# Side-chain edits in a nanobody directed at an Sm domain-containing protein

The target was an Sm domain-containing protein from *Trichonephila clavata*.

Target sequence: MSATVDNVPIVNPRPFLRSLVGKWVIMKLKWGLTLKGRLVISDQYVNIQLDLVEIYDGETLLSHTHTILIRCNSMVYIHELHDEECEKIVSNWQSRGEFHEIQQQG

Starting nanobody, numbered sequentially rather than by an antibody scheme: QVQLAESGGGLVQPGGSLRLSCSASGGLDSNSIVGWYRQAPGKQRELVASIGFYSSGETNYADSVKGRFTISRDNVEKRVYLEMNNLKPEDTAVYYCNAFRDDDLYWGQGTQVTVSS

A model of the two together, with the target as the first chain:
């Protein structure tokens, strides 16, 4: 594990966050929970919006929700999900029958 | 702000039952998750059970409590309950509720559960 991810200042976070819009991401919150979802909007300084979100404590799925707003200061890190994880989260949402409620904008 | 208060802890004999209650003043929303965690002396805090408030609400249980504990919610009163049956000495711990709401996490002060003859 790299401690630098947790302690490294975000250098110009707007271009990095914009590069993730439309992608499936994993985000670690300061409180220890992990969110997996699709990044929809990253406003300039304050909020990150995820859709089709799964909320985890470690490997345990605690809940899911369609939309959540996360303040940037609550985030420890964010990065794109690997292809296998993307397939799994899409499959989970398809099995719930709720996938069609989400707007997809690119 | 969400403020959490636990109640229902106590001393009970092995095989007994207790019902813990967690009240959430300040409200919970459909994105909220309420969990029960426990910490025995010298051990790490562990998830016991959780319930989500989205849709019908997903529940999760630690393997050690499956079949004995049941988590439930009251959306009107903003309360979450943990029904603990067939209690064992290993269940002795301080039990905490927490709530994830928006992007914040809130903890209660804890309630002691002691299972002893």
């Amino acid at each position: 594990m790299s401690a630098t991810v947790d302690n490294v200042p975000i250098v110009n976070p707007r271009p990095f966050l914009r590069s993730l819009v439309g992608k499936w991401v994993i985000m670690k919150l300061k409180w220890g929970l992990t969110l997996k979802g699709r990044l929809v909007i990253s406003d300039q300084y304050v909020n990150i919006q995820l859709d089709l979100v799964e909320i985890y404590d470690g490997e345990t799925l605690l809940s899911h929700t369609h939309t959540i707003l996360i303040r940037c200061n609550s985030m420890v890190y964010i990065h794109e999900l690997h292809d296998e994880e993307c397939e799994k989260i899409v499959s989970n949402w398809q099995s719930r029958g709720e996938f069609h409620e989400i707007q997809q904008q690119g | 702000q969400v403020q959490l208060a636990e109640s229902g802890g106590g001393l009970v004999q092995p095989g007994g039952s207790l019902r813990l209650s967690c009240s959430a003043s300040g409200g919970l929303d459909s994105n909220s998750i309420v969990g029960w965690y426990r910490q025995a002396p010298g051990k790490q805090r562990e998830l016991v059970a959780s319930i989500g408030f989205y849709s019908s609400g997903e529940t999760n249980y630690a393997d050690s409590v499956k079949g004995r504990f049941t988590i439930s919610r009251d959306n009107v009163e903003k309360r979450v309950y943990l029904e603990m049956n067939n209690l064992k000495p290993e269940d002795t711990a301080v039990y905490y509720c927490n709530a994830f709401r928006d992007d914040d996490l809130y903890w209660g002060q804890g309630t002691q559960v002691t299972v002893s003859s």

All structures and binding outcomes described here were predicted by computer, and none was measured.

## The end of CDR3

The first mutant combined D to E at position 104 with L to F at position 105, and was predicted to bind far worse than the starting design, which remained the baseline. Binder D104 had formed a salt bridge with target R71, and binder L105 had rested against target W31. The mutant could not be placed reliably on the target. Its charge was unchanged, so added length or bulk may have been responsible, but the edits could not be separated.

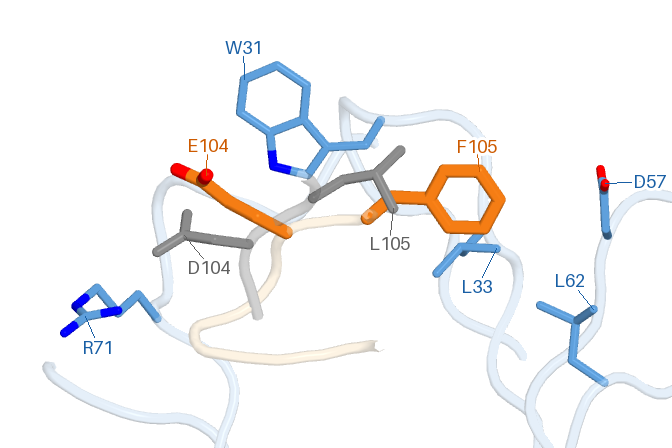
Close-up of D to E at position 104 and L to F at position 105 near target W31 and R71, with old side chains gray, new ones orange and target residues blue. Here and below, any dashes link polar atoms that lie close in one sampled model; the text counts only contacts that most of the models share.

The predicted effect of L to I at position 105, judged against the baseline, was a large reduction in binding. The leucine's contact with target W31 gave way to an uncertain binding mode. Isoleucine is as large and as hydrophobic but branches nearer the backbone, which suggested that shape mattered here.

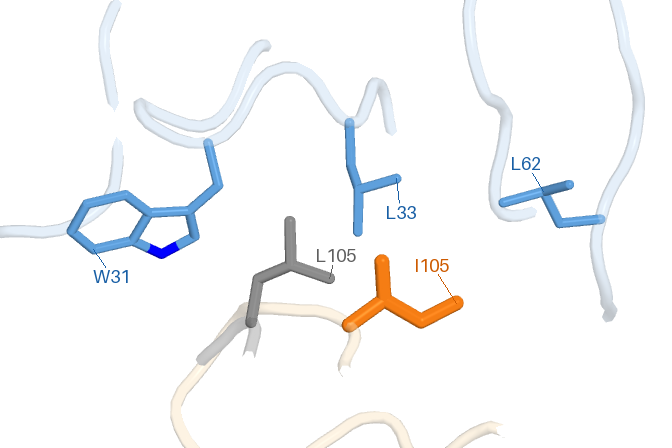
L to I at position 105, with target W31, L33 and L62.

## CDR1, CDR2 and the strand around target H64

With N to L at position 31, the binder was predicted to rank far below the baseline. This CDR1 asparagine had lain against target T65, hydrogen bonding to it and to the backbone of target T67. Leucine is similar in size but has no polar group to make such bonds, which may explain why no dependable complex emerged.

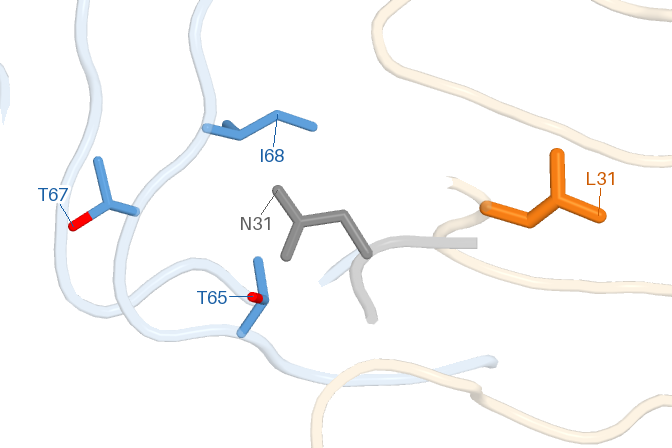
N to L at position 31, laid onto the earlier pose, with target T65, T67 and I68.

Binding was next modelled for S to R at position 50 together with G to K at position 52, a pair that hurt it severely. In CDR2, binder S50 had only grazed target L62, and binder G52 target L62 and S63. The mutant had no credible placement. Long, charged side chains probably fitted poorly where small residues had let the strand approach, although either edit alone might have done the damage.

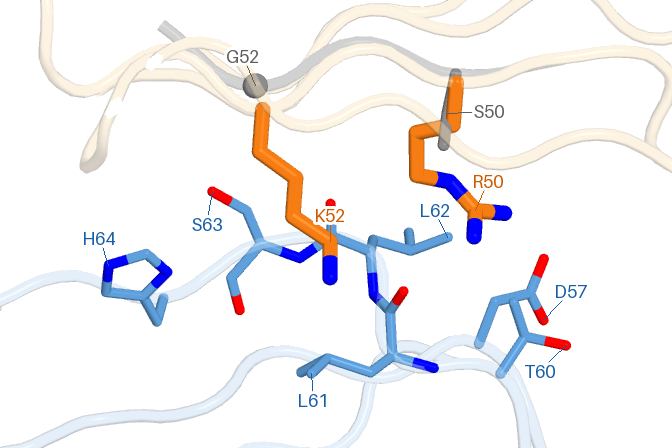
S to R at position 50 and G to K at position 52, laid onto the earlier pose, with target D57, L62 and S63.

The joint effect of N to I at position 31 and Y to F at position 54 was a steep fall in predicted binding. Binder Y54 had lain along target H64, T65 and H66, with a hydrogen bond to H66. The edits removed its hydroxyl and the amide by which binder N31 had engaged target T65 and T67, and the complex became uncertain. Given the earlier leucine result, position 31 could have sufficed, so the hydroxyl's value stayed unknown.

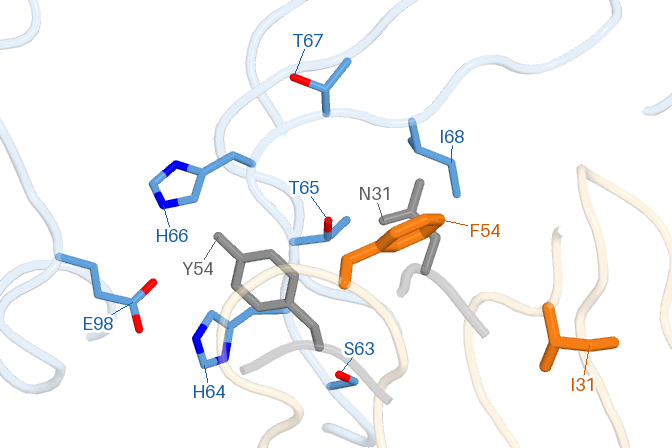
N to I at position 31 and Y to F at position 54, with target H64, T65, H66 and T67.

Carrying E to A at position 58 and D to E at position 102, the binder was expected to rank far beneath the baseline. Binder E58 had packed against target S63 and H64 and hydrogen bonded to the histidine's side chain and backbone, whereas D102 in CDR3 had merely brushed target I68. No reliable arrangement was found. Removal of the well-connected carboxylate at 58 was the likelier cause, though it was not tested alone.

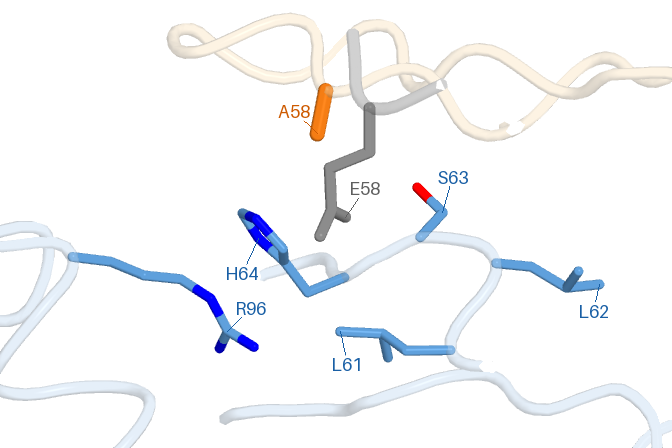
E to A at position 58, with target L62, S63 and H64.

## The hydrophobic patch beneath CDR3

Binding was evaluated for F to W at position 100, which was predicted to weaken it greatly. Binder F100 had sat among target L29, L33, I55 and I68, an aliphatic cluster well suited to a nonpolar ring. The mutant found no convincing fit, perhaps because the larger indole could not occupy the same space.

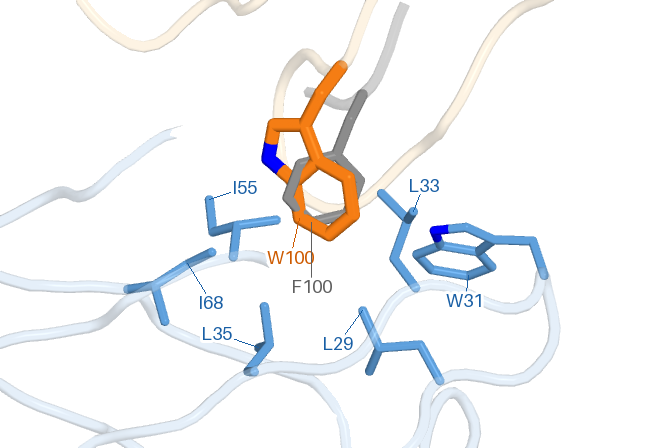
F to W at position 100, with target L29, L33, I55 and I68.

## CDR2 beside target S63

The computed effect of S to Y at position 55 with E to D at position 58 was a large improvement in binding, and this mutant became the baseline. Binder S55 had only skimmed target E98, and the tyrosine made no consistent contact. The shorter D58 kept the hydrogen bonds to target H64 and added one to target S63, while no longer packing against the histidine.

Elsewhere, binder F53 gained packing and a backbone hydrogen bond with target S63, and framework L47 met target T60, while binder N31 lost its hold on target T65 and T67. The shorter acid may have let CDR2 settle closer to the strand, but neither edit could be credited individually.

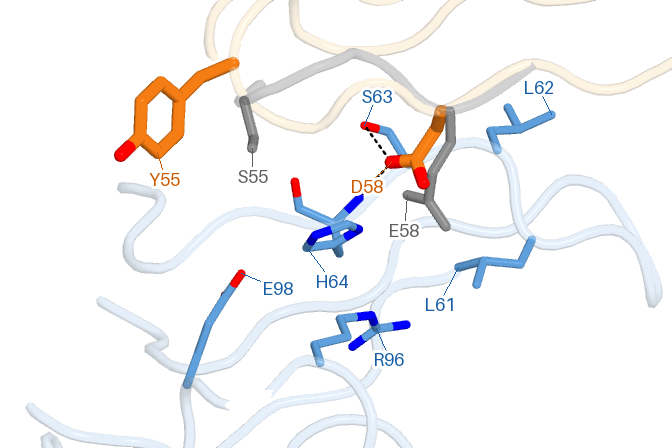
S to Y at position 55 and E to D at position 58, with target S63, H64 and E98.

With F to I at position 53, the binder was predicted to fall far below this new baseline. The ring of binder F53 had covered target I55, S63 and T65, while its backbone bonded to S63. Isoleucine gave no trustworthy complex, possibly because a compact, branched side chain could not span that surface.

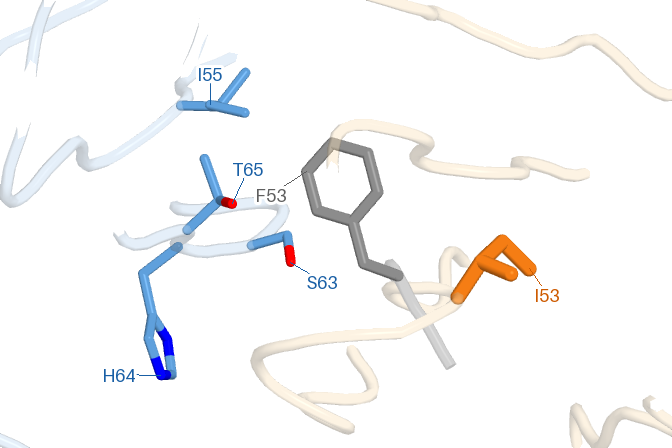
F to I at position 53, with target I55, S63, H64 and T65.

Binding was also modelled for F to L at position 53, which hurt it greatly. Leucine branches farther from the backbone than isoleucine, yet it too left the binder without a settled position on target I55, S63 and T65. Hydrophobicity alone therefore seemed insufficient, and the broad, flat ring was probably what counted.

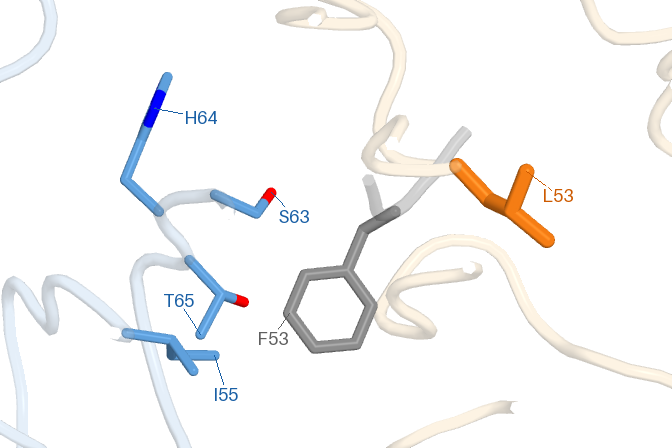
F to L at position 53, with target I55, S63, H64 and T65.

## The polar contacts of CDR2 and CDR3

The combined effect of D to H at position 58 and D to Y at position 103 was a large loss of predicted binding. Binder D58 had hydrogen bonded to target S63 and H64. Binder D103 had formed a salt bridge with target R71, hydrogen bonded to that residue's backbone and to target S74, and packed against target I70. Rings thus replaced small acids in both loops, and the binding mode became uncertain, with no way to apportion the loss.

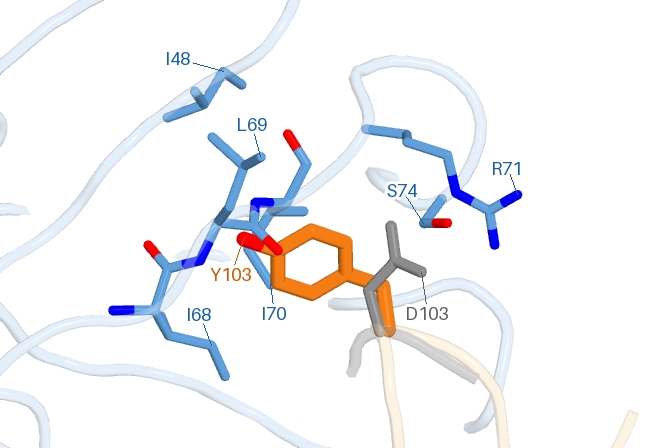
D to Y at position 103, laid onto the earlier pose, with target I70, R71 and S74.

With D to V at position 104, the binder was predicted to rank alongside the baseline, and the edit was not kept. Valine gave up the salt bridge to target R71 and leaned on target W31 instead. Binder N31 also recovered its contacts with target T65 and T67, while binder F53 lost those with target S63 and T65. The salt bridge appeared replaceable, perhaps because gains and losses balanced.

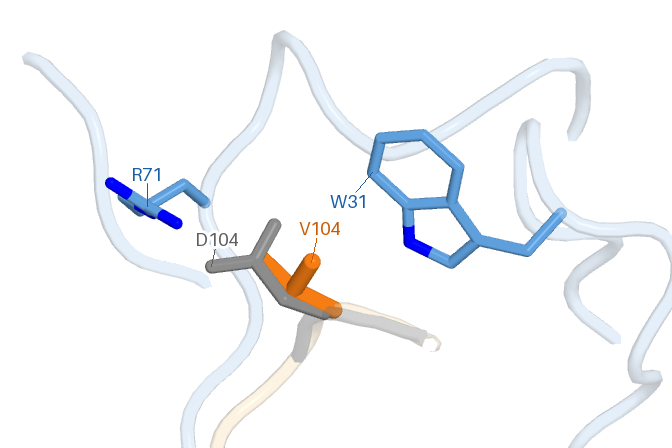
D to V at position 104, with target W31 and R71.

Binding was evaluated for F to Y at position 53, which was predicted to help it, and the mutant became the baseline. Binder Y53 retained the backbone hydrogen bond to target S63 and the packing against S63 and T65, but exchanged target I55 for H64. A more polar ring may have suited this stretch of serine, histidine and threonine. No hydrogen bond from the new hydroxyl was seen, so the contacts explained the gain only partly.

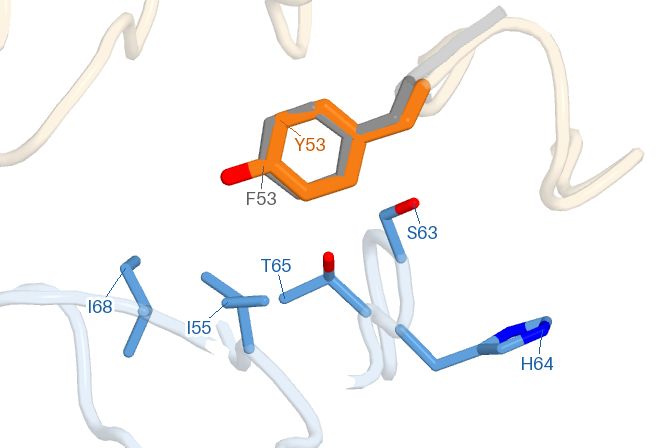
F to Y at position 53, with target I55, S63, H64 and T65.

The effect of S to L at position 56 on predicted binding was a large reduction. Binder S56 had hydrogen bonded to target S63 and nestled against target H64, whereas leucine made no lasting contact. Binder Y55, which by now packed against and hydrogen bonded to target T65, lost both interactions, and binder D58 lost its bond to the backbone of target H64. The small serine seemed to help seat the surrounding loop.

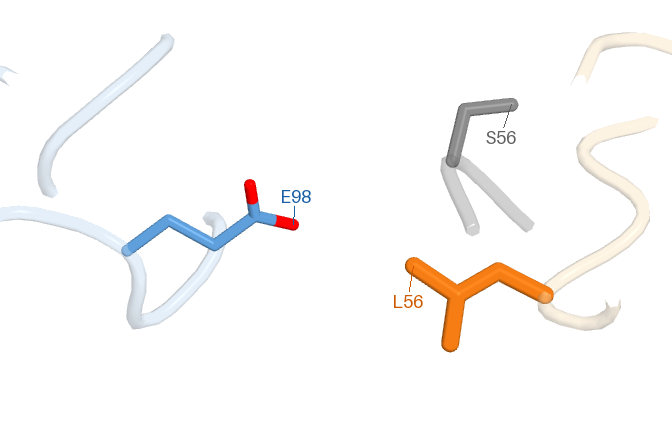
S to L at position 56, with the old binder laid onto the new pose and target E98 drawn.

With D to N at position 102, the binder was expected to rank level with the baseline, which was retained. Both residues made only glancing contact with target I68. Removing the charge while preserving the shape apparently mattered little at this peripheral CDR3 position.

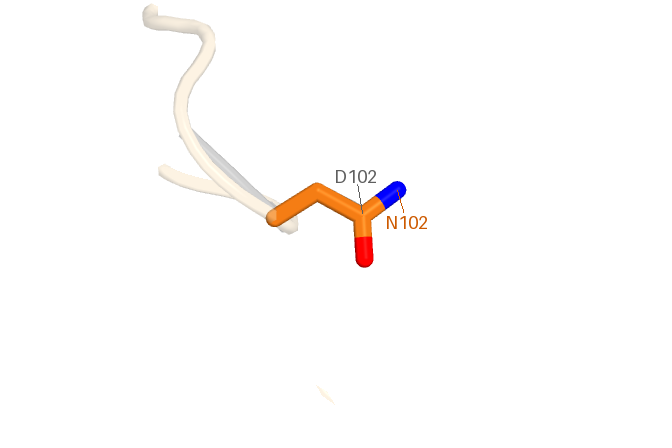
D to N at position 102, with no target residue near enough to be drawn.

Binding was computed for S to T at position 56 together with D to V at position 103, which neither helped nor hurt it, and neither edit was adopted. Threonine preserved the serine's contacts with target S63 and H64. Valine lost the polar links to target R71 and S74, but kept the backbone hydrogen bond to target W31 and the packing against I70, and newly reached target L29. Binder D104 also lost its salt bridge, and binder F100 its contact with target I68. Nonpolar packing may have offset these losses, although opposing effects of the edits could not be excluded.

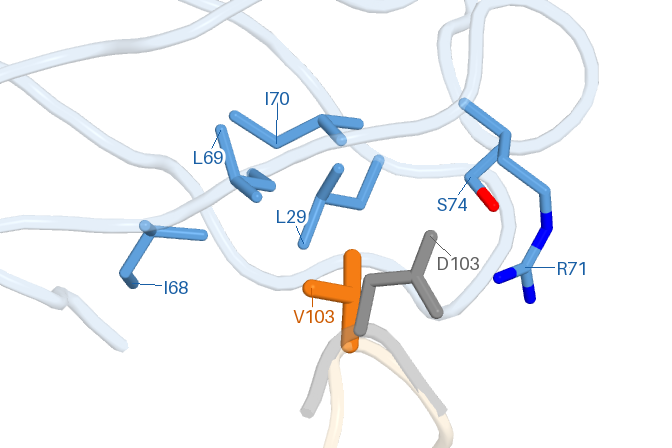
D to V at position 103, with target L29, I70, R71 and S74.

The predicted effect of D to Q at position 104 was neutral, and the baseline stood. Glutamine traded the salt bridge with target R71 for packing against target W31 and a hydrogen bond to target S74. As with valine, the position seemed able to manage without a charge when it found other partners.

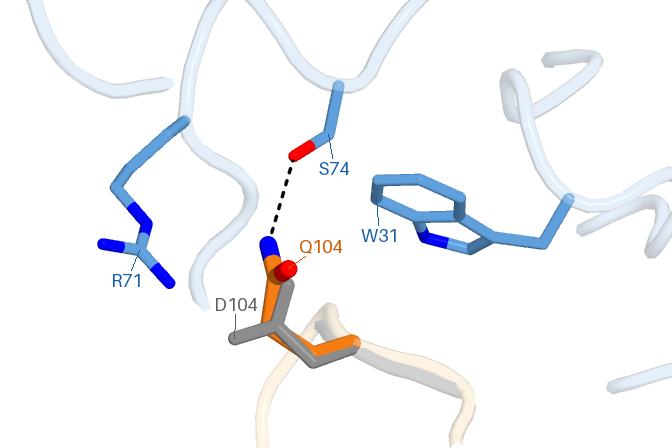
D to Q at position 104, with target W31, R71 and S74.

With S to N at position 56, the binder was predicted to rank far below the baseline. Asparagine held neither of the serine's partners, target S63 and H64, and the binder shifted on the target. Binder Y53 lost its packing against target S63, and binder Y55 parted from target T65. Set beside the leucine and threonine mutants, this suggested a need for a small hydroxyl side chain rather than polarity in general.

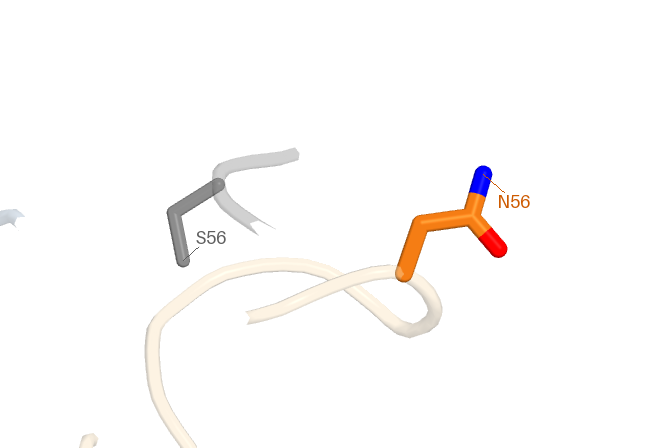
S to N at position 56, with the old binder laid onto the new pose and no target residue near enough to be drawn.

Binding was evaluated for Y to M at position 53 with D to L at position 102, which was predicted to hurt it severely. Binder Y53 had lain across target S63, H64 and T65, while binder D102 had scarcely reached target I68. The mutant could not be positioned with confidence. Loss of the ring would agree with the other aliphatic edits at 53, but the leucine at 102 might have contributed.

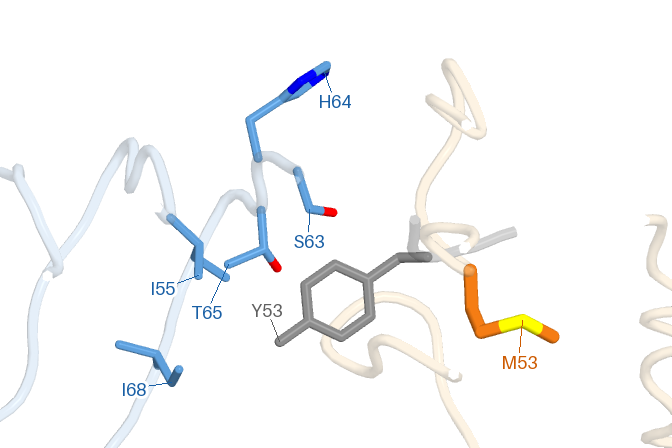
Y to M at position 53, with target S63, H64 and T65.

## The interface as a whole

The best design carried F to Y at position 53, S to Y at position 55 and E to D at position 58, all in CDR2. It was predicted to bind far better than the starting nanobody, with a confidently modelled interface.

Final sequence: QVQLAESGGGLVQPGGSLRLSCSASGGLDSNSIVGWYRQAPGKQRELVASIGYYYSGDTNYADSVKGRFTISRDNVEKRVYLEMNNLKPEDTAVYYCNAFRDDDLYWGQGTQVTVSS

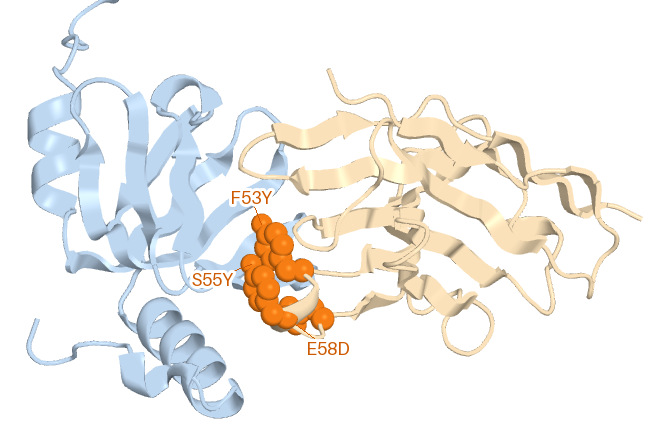
The whole final complex, with the target pale blue, the binder pale orange and the side chains that differ from the start as orange spheres.

Along the target strand from S63 to T65, the predictions favored an aromatic ring at binder position 53, preferably tyrosine, and a small hydroxyl at 56, either serine or probably threonine. They also favored Y55 with D58, supported only as a pair, which in the final model hydrogen bonded to target T65 and to target S63 and H64, respectively. Binder I33, Y37, L47 and N60 contacted the neighbouring stretch from target I55 to S63 but were never varied.

In CDR3, the predictions favored phenylalanine at 100 against the target's aliphatic cluster and leucine at 105 against target W31. The acids were more negotiable: 102 accepted asparagine, 104 accepted valine or glutamine, and 103 accepted valine in a double mutant, all without predicted gain.

The predictions argued against aliphatic residues at 53, leucine or asparagine at 56, tryptophan at 100, isoleucine at 105, and long basic residues placed together at 50 and 52. Hydrophobic residues at 31 also fared badly, although they were tried only while N31 still contacted the target. Overall, the modelled target favored a CDR2 fitted closely to its strand by rings and short polar side chains, and a CDR3 whose hydrophobic residues kept their shapes.